# Mutating a minibinder against a VapC ribonuclease

The target is the VapC toxin family PIN domain ribonuclease from Synechococcus sp. HK01-R.

Target sequence: MCPAPDGLLGVTPLAIGDLILVEVMQGFRHDRDGATARHLFRSLPLLPMLDGSNAWKAADNYRQLRRRGITVRKTIDGIIATACIEANLPLLFSDRDFQPYVEHLGLVAA

Starting binder: GEAVFFVASGGRFAFLELVELIFERLLQNEEFKEVFKENITEEEREIIKEFIEMVKNGGEFSDDDYVVVGKRVLEIILKYLKKYRKRKRRR

Predicted starting complex, target first:
Amino acid sequence: MCPAPDGLLGVTPLAIGDLILVEVMQGFRHDRDGATARHLFRSLPLLPMLDGSNAWKAADNYRQLRRRGITVRKTIDGIIATACIEANLPLLFSDRDFQPYVEHLGLVAA
Amino acid sequence: GEAVFFVASGGRFAFLELVELIFERLLQNEEFKEVFKENITEEEREIIKEFIEMVKNGGEFSDDDYVVVGKRVLEIILKYLKKYRKRKRRR
């Protein structure tokens, strides 16, 4: 068991999901531009967000929202939200697309 | 204690929004905020002003501009996190 850090360098408890890391790092055109972000991410716990169990539940959550008239535009948002719901972890976000998961499916906004 | 994920907004601005979310969360800690405010240079203040304008204006800048400013702000954050950690270890 890896020792857990006291949060972001002892200030606040933060971790990064593996899918979120992909979204951030894929945006750098040149490897050198991402060096500072890589340094930060290596200091945070890295949490896997997609596995077999979460994949099934992400599909179920999508269908539940659709039955409520809510169309989820990005599959990755559903996977991220589902991973946080199943792990009982709050999600820190700015994208309003996560709000239906908070309102209907038990996602906790940080 | 609680673990908190953070998510960059999708699209081209993911890095900038991640930096914003980190910065806002760190400033909620009063001891970190004091270290930051007591030590920030005038040059660093100008970089942060540029960052705030880019976040507010959303999309009027090139992708390269967002990366450059986001990187500069993250470097400032990491600098003051290091100072904060040194201060806490002395206590």
């Amino acid at each position: 068991m890896c020792p857990a850090p006291d949060g972001l360098l002892g200030v606040t408890p933060l971790a990064i999901g593996d899918l979120i890391l992909v979204e951030v790092m894929q945006g750098f055109r040149h490897d050198r531009d991402g060096a500072t972000a890589r340094h930060l991410f290596r200091s945070l716990p890295l949490l896997p967000m997609l596995d077999g169990s979460n994949a099934w539940k992400a599909a179920d959550n999508y269908r539940q929202l659709r039955r409520r008239g809510i169309t989820v535009r990005k599959t990755i948002d559903g996977i991220i939200a589902t991973a946080c719901i199943e792990a009982n972890l709050p999600l820190l976000f700015s994208d309003r697309d996560f709000q239906p998961y908070v309102e209907h499916l038990g996602l906790v906004a940080a | 204690g609680e673990a908190v994920f953070f998510v960059a907004s999708g699209g081209r601005f993911a890095f900038l929004e991640l930096v914003e979310l980190i910065f806002e969360r760190l400033l909620q800690n009063e001891e970190f905020k004091e270290v930051f405010k007591e030590n920030i240079t005038e040059e660093e203040r100008e970089i942060i002003k540029e960052f705030i304008e880019m976040v507010k204006n959303g999309g009027e800048f090139s992708d390269d501009d967002y990366v450059v400013v986001g990187k500069r702000v993250l470097e400032i954050i990491l600098k003051y996190l290091k100072k904060y950690r040194k201060r806490k270890r002395r206590r």

All structures and binding outcomes here are computed predictions, not measurements.

## 1. Binder positions 4 and 25

What happens with methionine in place of Val4, which hydrogen-bonds through its backbone to target Pro13 and Ala15, and threonine in place of Arg25, which rests on target Thr12?

The candidate is a far poorer predicted binder than the starting design, which remains the reference. It cannot be placed reliably on the target, leaving the cause unclear.

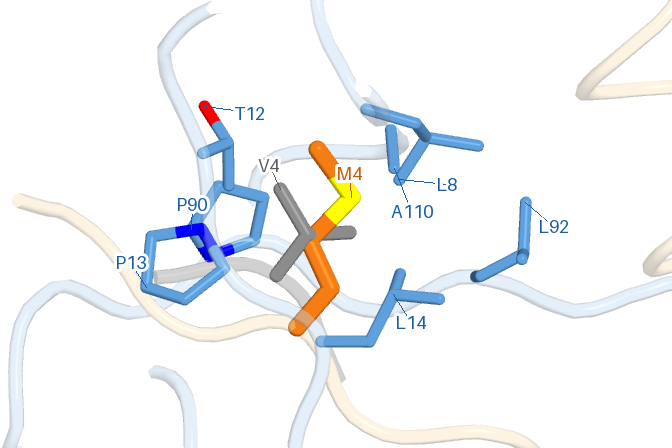
Methionine in place of Val4 near target Pro13, Leu14 and Leu92, with the old side chain gray, the new orange and target residues blue. Here and below, any dashes link polar atoms that lie close in one sampled model; the description keeps to bonds found in a majority of the models.

## 2. Binder positions 6 and 81

Phe6 lies against target Leu14 and Leu44, and Leu81 against target Leu8, Leu9 and Val11. How does the design fare with valine in place of Phe6 and threonine in place of Leu81?

Predicted binding improves, making this the reference. Val6 only grazes the target, while Thr81 keeps target Leu9 and Val11. Smaller side chains may fit more easily, though the contacts do not explain the gain.

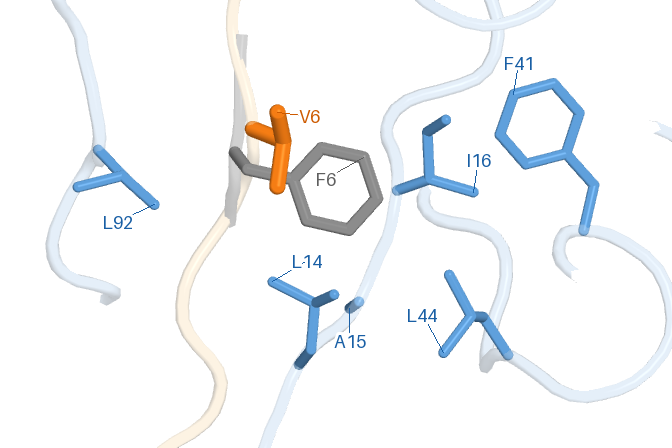
Valine in place of Phe6, near target Leu14, Ala15 and Leu92.

## 3. Binder positions 1 and 5

Gly1 has no steady partner, and Phe5 now only skims target Leu14, Ala15, Pro90 and Leu92. What follows from serine in place of Gly1 and leucine in place of Phe5?

Predicted binding is about the same, and neither mutation is kept. Leu5 meets target Leu14 and Leu92 and forms a backbone hydrogen bond with target Ala15, without evident benefit.

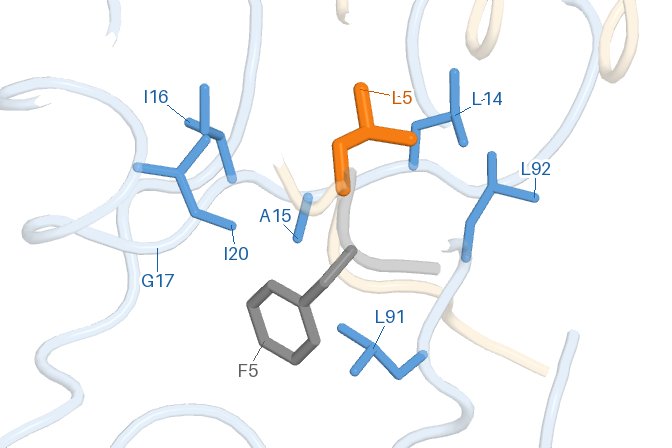
Leucine in place of Phe5, near target Leu14, Ala15 and Leu92.

## 4. Binder positions 8 and 75

What about isoleucine in place of Ala8 and aspartate in place of Glu75, where the old residues brush target Ile20 and Thr36, respectively?

This is a poorer predicted binder, so the reference stands. Ile8 reaches target Ile20, Glu23 and Val24, while Asp75 still hardly meets target Thr36. Added contact need not mean a better fit.

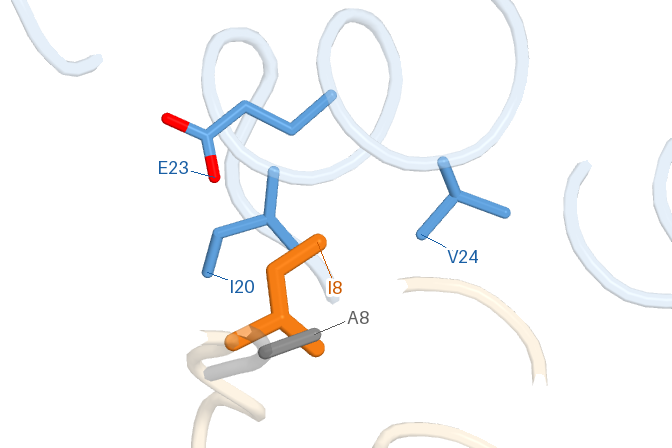
Isoleucine in place of Ala8, beside target Ile20, Glu23 and Val24.

## 5. Binder positions 15 and 18

In the binder's first helix, Phe15 covers target Val24, Phe28 and Ala37, and Leu18 meets target Val24 and Phe41. What comes of valine in place of Phe15 and lysine in place of Leu18?

A far poorer predicted binder results, with no dependable placement, and it is dropped. Shrinking one side chain and charging the other probably spoils a hydrophobic patch.

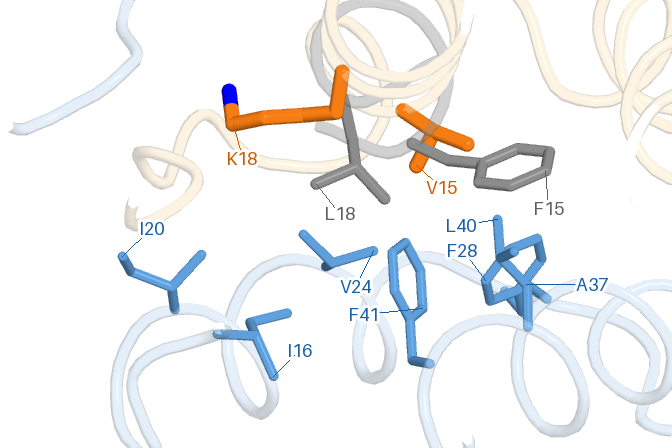
Valine in place of Phe15 and lysine in place of Leu18, near target Val24, Phe28 and Phe41.

## 6. Binder positions 78 and 84

In the fourth helix, Leu78 grazes target Thr36 and His39, and Tyr84 leans on target Val11. How do asparagine in place of Leu78 and lysine in place of Tyr84 compare?

They make a poorer predicted binder and are discarded. Asn78 only brushes target Leu8, and Lys84 keeps target Val11. More polar side chains may suit this greasy loop less well.

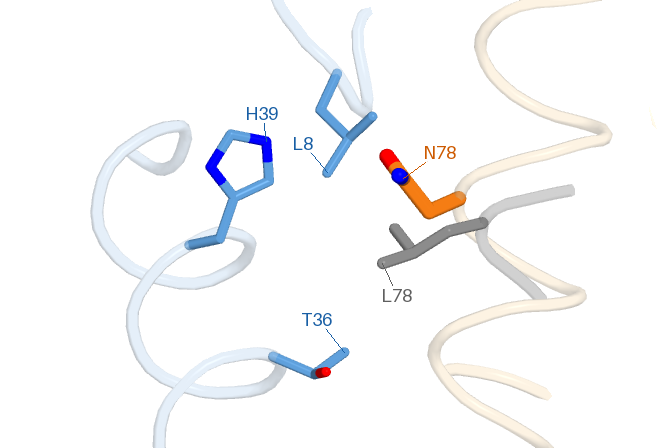
Asparagine in place of Leu78, near target Leu8, Thr36 and His39.

## 7. Binder positions 18 and 81

Leu18 touches target Val24 and Phe41, and Thr81 touches target Leu9 and Val11. What changes with isoleucine in place of Leu18 and valine in place of Thr81?

The reference holds, as the candidate is a poorer predicted binder. Both positions keep their partners, though binder Val4 loses target Leu14. Isoleucine's branching near the backbone may suit the helix less, but neither mutation is tested alone.

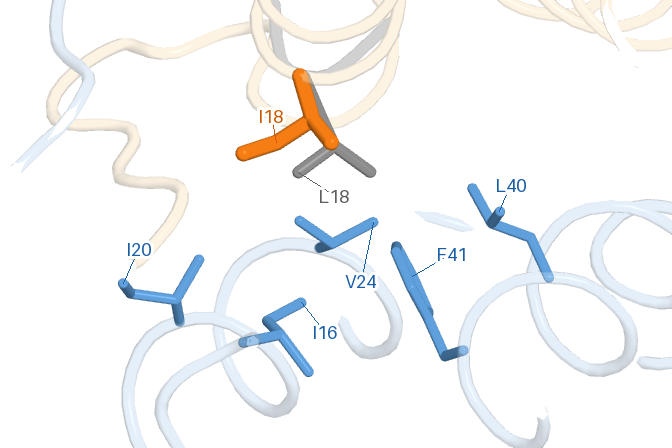
Isoleucine in place of Leu18, beside target Val24 and Phe41.

## 8. Binder positions 15 and 84

Where do proline in place of Phe15, over target Val24, Phe28 and Ala37, and histidine in place of Tyr84, against target Val11, leave the design?

It becomes a far poorer predicted binder, with no reliable position, and is set aside. Proline removes the aromatic ring and a backbone hydrogen-bond donor, plausibly harming both interface and helix.

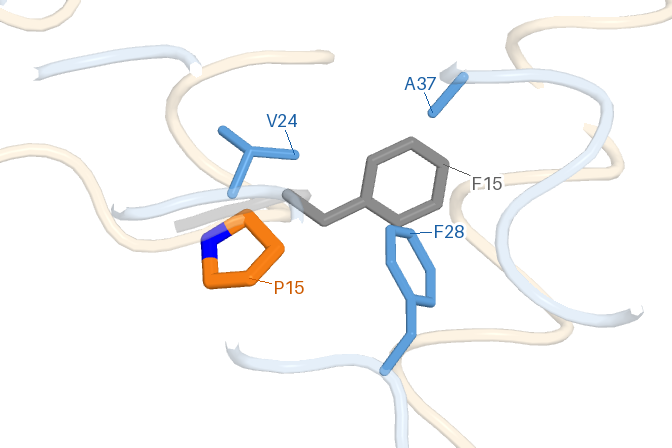
Proline in place of Phe15, laid onto the earlier design's pose beside target Val24, Phe28 and Ala37.

## 9. Binder positions 2 and 6

Glu2 skims target Pro13, and Val6 skims target Ala15, Ile20 and Leu92. What is the effect of arginine in place of Glu2 and isoleucine in place of Val6?

The candidate is a comparable predicted binder, and the reference stays. Both new side chains make only glancing contact, which may explain the indifference.

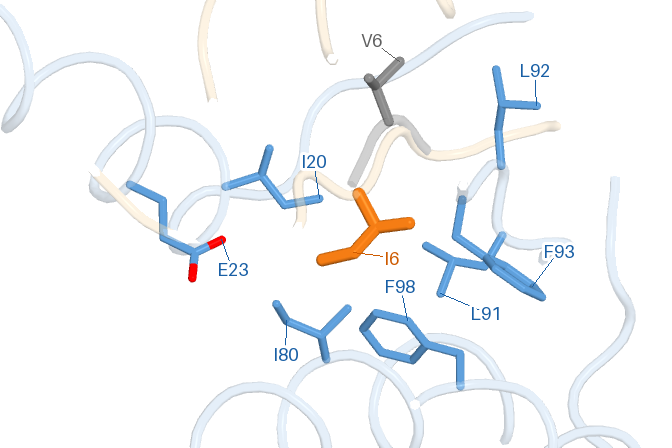
Isoleucine in place of Val6, near target Ile20 and Leu92.

## 10. Binder positions 3 and 61

Ala3 lightly touches target Pro13 and Pro90, and Phe61 has no steady partner. What do glutamine in place of Ala3 and tyrosine in place of Phe61 bring?

They give a better predicted binder, the new reference. Gln3 hydrogen-bonds to the backbone of target Asn88 and rests on target Pro90, while Tyr61 stays unengaged. Gln3 may anchor the binder's opening segment, though its effect is not isolated.

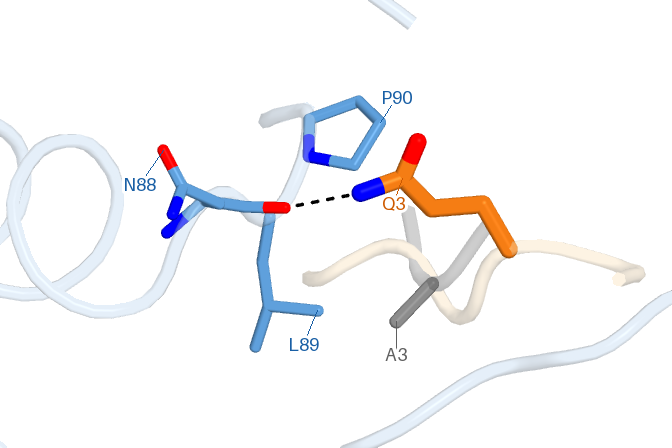
Glutamine in place of Ala3 near target Asn88 and Pro90, with the old binder laid onto the new pose.

## 11. Binder positions 8 and 15

Ala8 now sits against target Leu91 and Phe98, its backbone bonded to target Leu92, while Phe15 still covers target Val24, Phe28 and Ala37. What happens with glycine in place of Ala8 and lysine in place of Phe15?

This far poorer predicted binder has no trustworthy placement and is dropped. Glycine may loosen the segment, and lysine brings charge to a nonpolar patch. All three Phe15 replacements fare similarly, suggesting the ring matters, although each has a companion mutation.

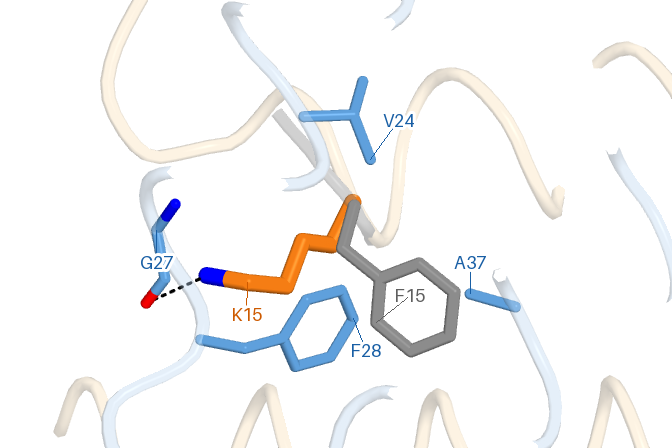
Lysine in place of Phe15, near target Val24, Phe28 and Ala37.

## 12. Binder positions 9 and 14

Ser9 grazes target Ile20, Glu23 and Val24, and Ala14 sits against the latter two. What about threonine in place of Ser9 and valine in place of Ala14?

The pair yields a poorer predicted binder and is not kept. Val14 retains its partners and Thr9 brushes target Asp95, but binder Ile22 and Arg25 lose target Leu14 and Ala110, respectively. Extra bulk may displace the helix.

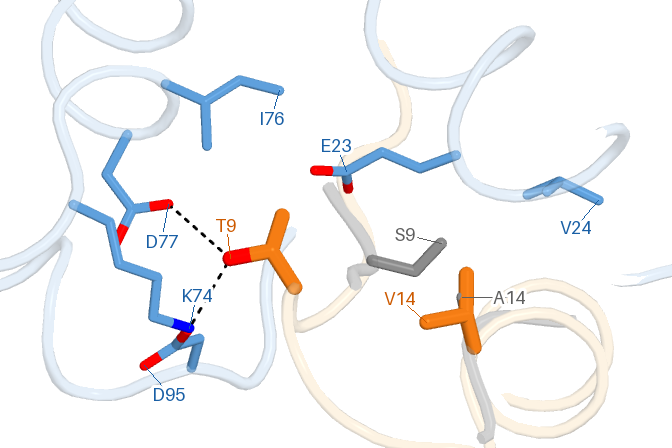
Threonine in place of Ser9 and valine in place of Ala14 near target Glu23, Val24 and Asp95, with the old binder laid onto the new pose.

## 13. Binder positions 4 and 71

Val4 lies along target Pro13, Leu14 and Ala15, and Lys71 just reaches target Asp33 and Thr36. How do proline in place of Val4 and arginine in place of Lys71 fare?

The result is a better predicted binder and becomes the reference. Pro4 adds target Leu89, Arg71 forms a salt bridge with target Asp33, and binder Asp63 forms another with target Arg29. A stiffer loop and paired charges could both contribute.

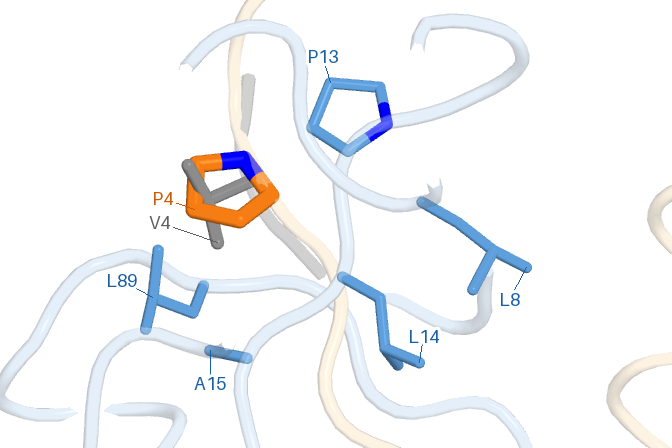
Proline in place of Val4, near target Pro13, Leu14, Ala15 and Leu89.

## 14. Binder positions 5 and 7

Phe5 now nestles among target Thr12, Pro13, Leu14, Pro90, Leu92 and Ala110, and Val7 touches target Leu92. What follows from lysine in place of Phe5 and leucine in place of Val7?

The candidate is a far poorer predicted binder, leaving the reference unchanged. Lys5 keeps the backbone hydrogen bonds but rests only on target Ala110, and Leu7 trades target Leu92 for a backbone bond to Ala15. Lysine probably cannot fill the ring's hydrophobic niche.

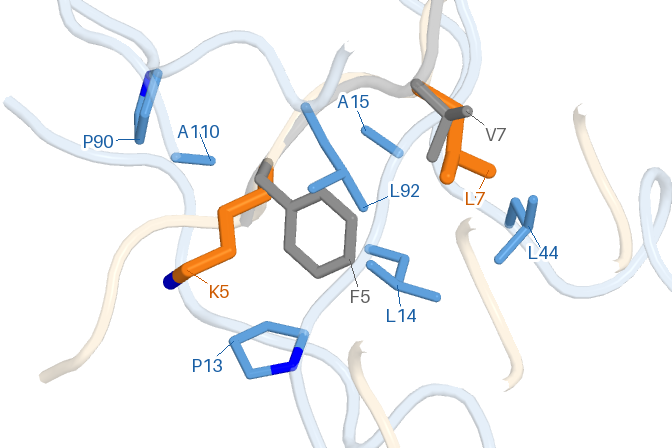
Lysine in place of Phe5 and leucine in place of Val7, near target Leu14, Leu92 and Ala110.

## 15. Binder positions 7 and 10

Val7 meets target Leu92, and Gly10 skims target Glu23. What results from leucine in place of Val7 and arginine in place of Gly10?

Predicted binding is poorer, and both are discarded. Leu7 adds target Leu14, and Arg10 forms salt bridges with target Asp77 and Asp95 but approaches the like-charged Lys74. Binder Phe5 loses its backbone bond to target Pro13, possibly reflecting crowding.

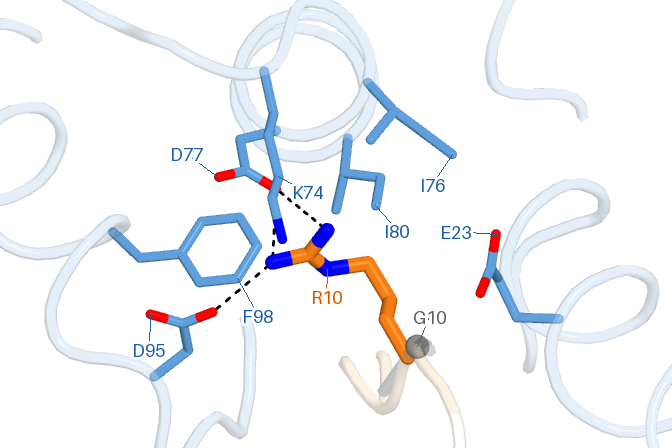
Arginine in place of Gly10, near target Lys74, Asp77 and Asp95.

## 16. Binder positions 10 and 21

What if arginine in place of Gly10, beside target Glu23, comes with methionine in place of Leu21, which touches target Leu92 and Phe93?

This is an equivalent predicted binder, so the reference stays. Met21 keeps both partners and Arg10 forms the same bridges, perhaps offset by nearby target Lys74 and by lost links from binder Glu17 and Asp63 to target Ser94 and Arg29. The comparison hints that Leu7 was the previous candidate's liability.

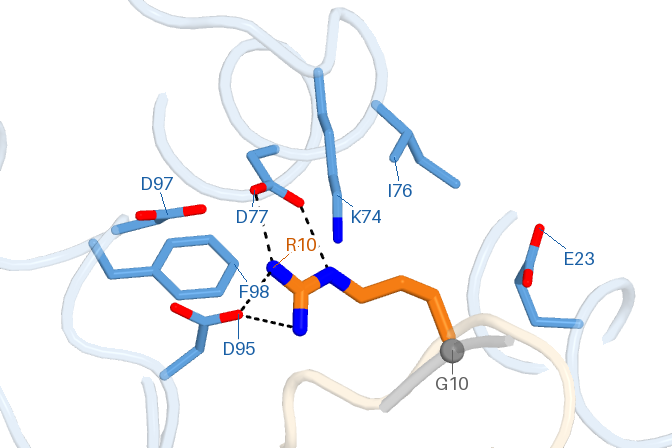
Arginine in place of Gly10, near target Glu23, Lys74, Asp77 and Asp95.

## 17. Binder positions 3 and 25

Gln3 bonds to the backbone of target Asn88, and Arg25 lies against target Leu92 and Ala110. What do valine in place of Gln3 and leucine in place of Arg25 do?

They produce a poorer predicted binder and are not adopted. Val3 touches only target Leu89, Leu25 meets target Thr12 and Leu92, and binder Phe5 loses target Thr12, Pro13 and Leu14 as side-chain partners. Losing the hydrogen bond may unsettle the segment.

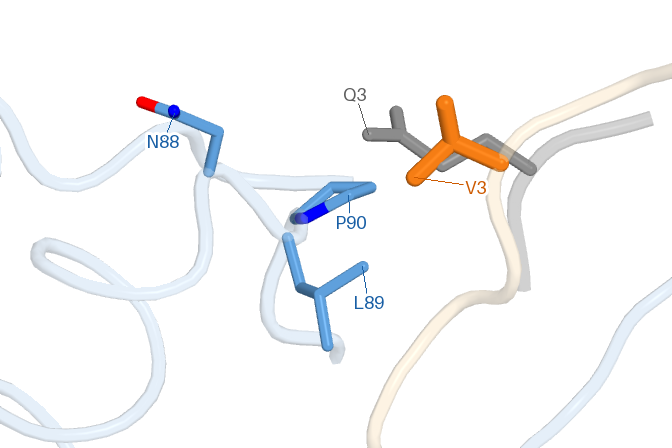
Valine in place of Gln3, near target Asn88, Leu89 and Pro90.

## What this target wants

Candidate 13 is the best overall, a far better predicted binder than the start. It carries Gln3, Pro4, Val6, Tyr61, Arg71 and Thr81.

Final binder: GEQPFVVASGGRFAFLELVELIFERLLQNEEFKEVFKENITEEEREIIKEFIEMVKNGGEYSDDDYVVVGRRVLEIILKYTKKYRKRKRRR

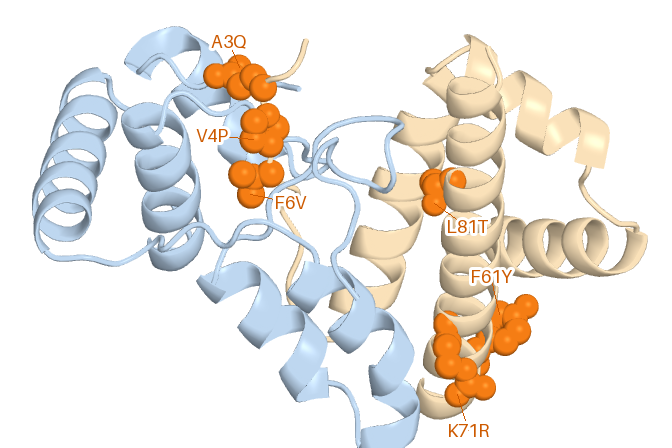
The final complex, with the target pale blue, the binder pale orange and side chains that differ from the start as orange spheres.

The predictions favor an opening segment whose backbone pairs with target Pro13, Ala15, Pro90 and Leu92. It carries a hydrogen-bond donor at binder position 3, proline at 4, a large hydrophobic side chain at 5 and compact nonpolar ones at 6 to 8.

In the first helix, they favor small Ala14, aromatic Phe15 and Leu18 over the target's patch around Val24, Phe28 and Phe41. In the fourth, binder Asp63 and Arg71 complement target Arg29 and Asp33, while binder Thr81 and Tyr84 cover target Val11.

Because mutations come in pairs, each preference is an inference. The predictions argue against lysine on the hydrophobic patches, replacing binder Phe15 or Arg25, and added bulk at binder positions 7, 8 and 14.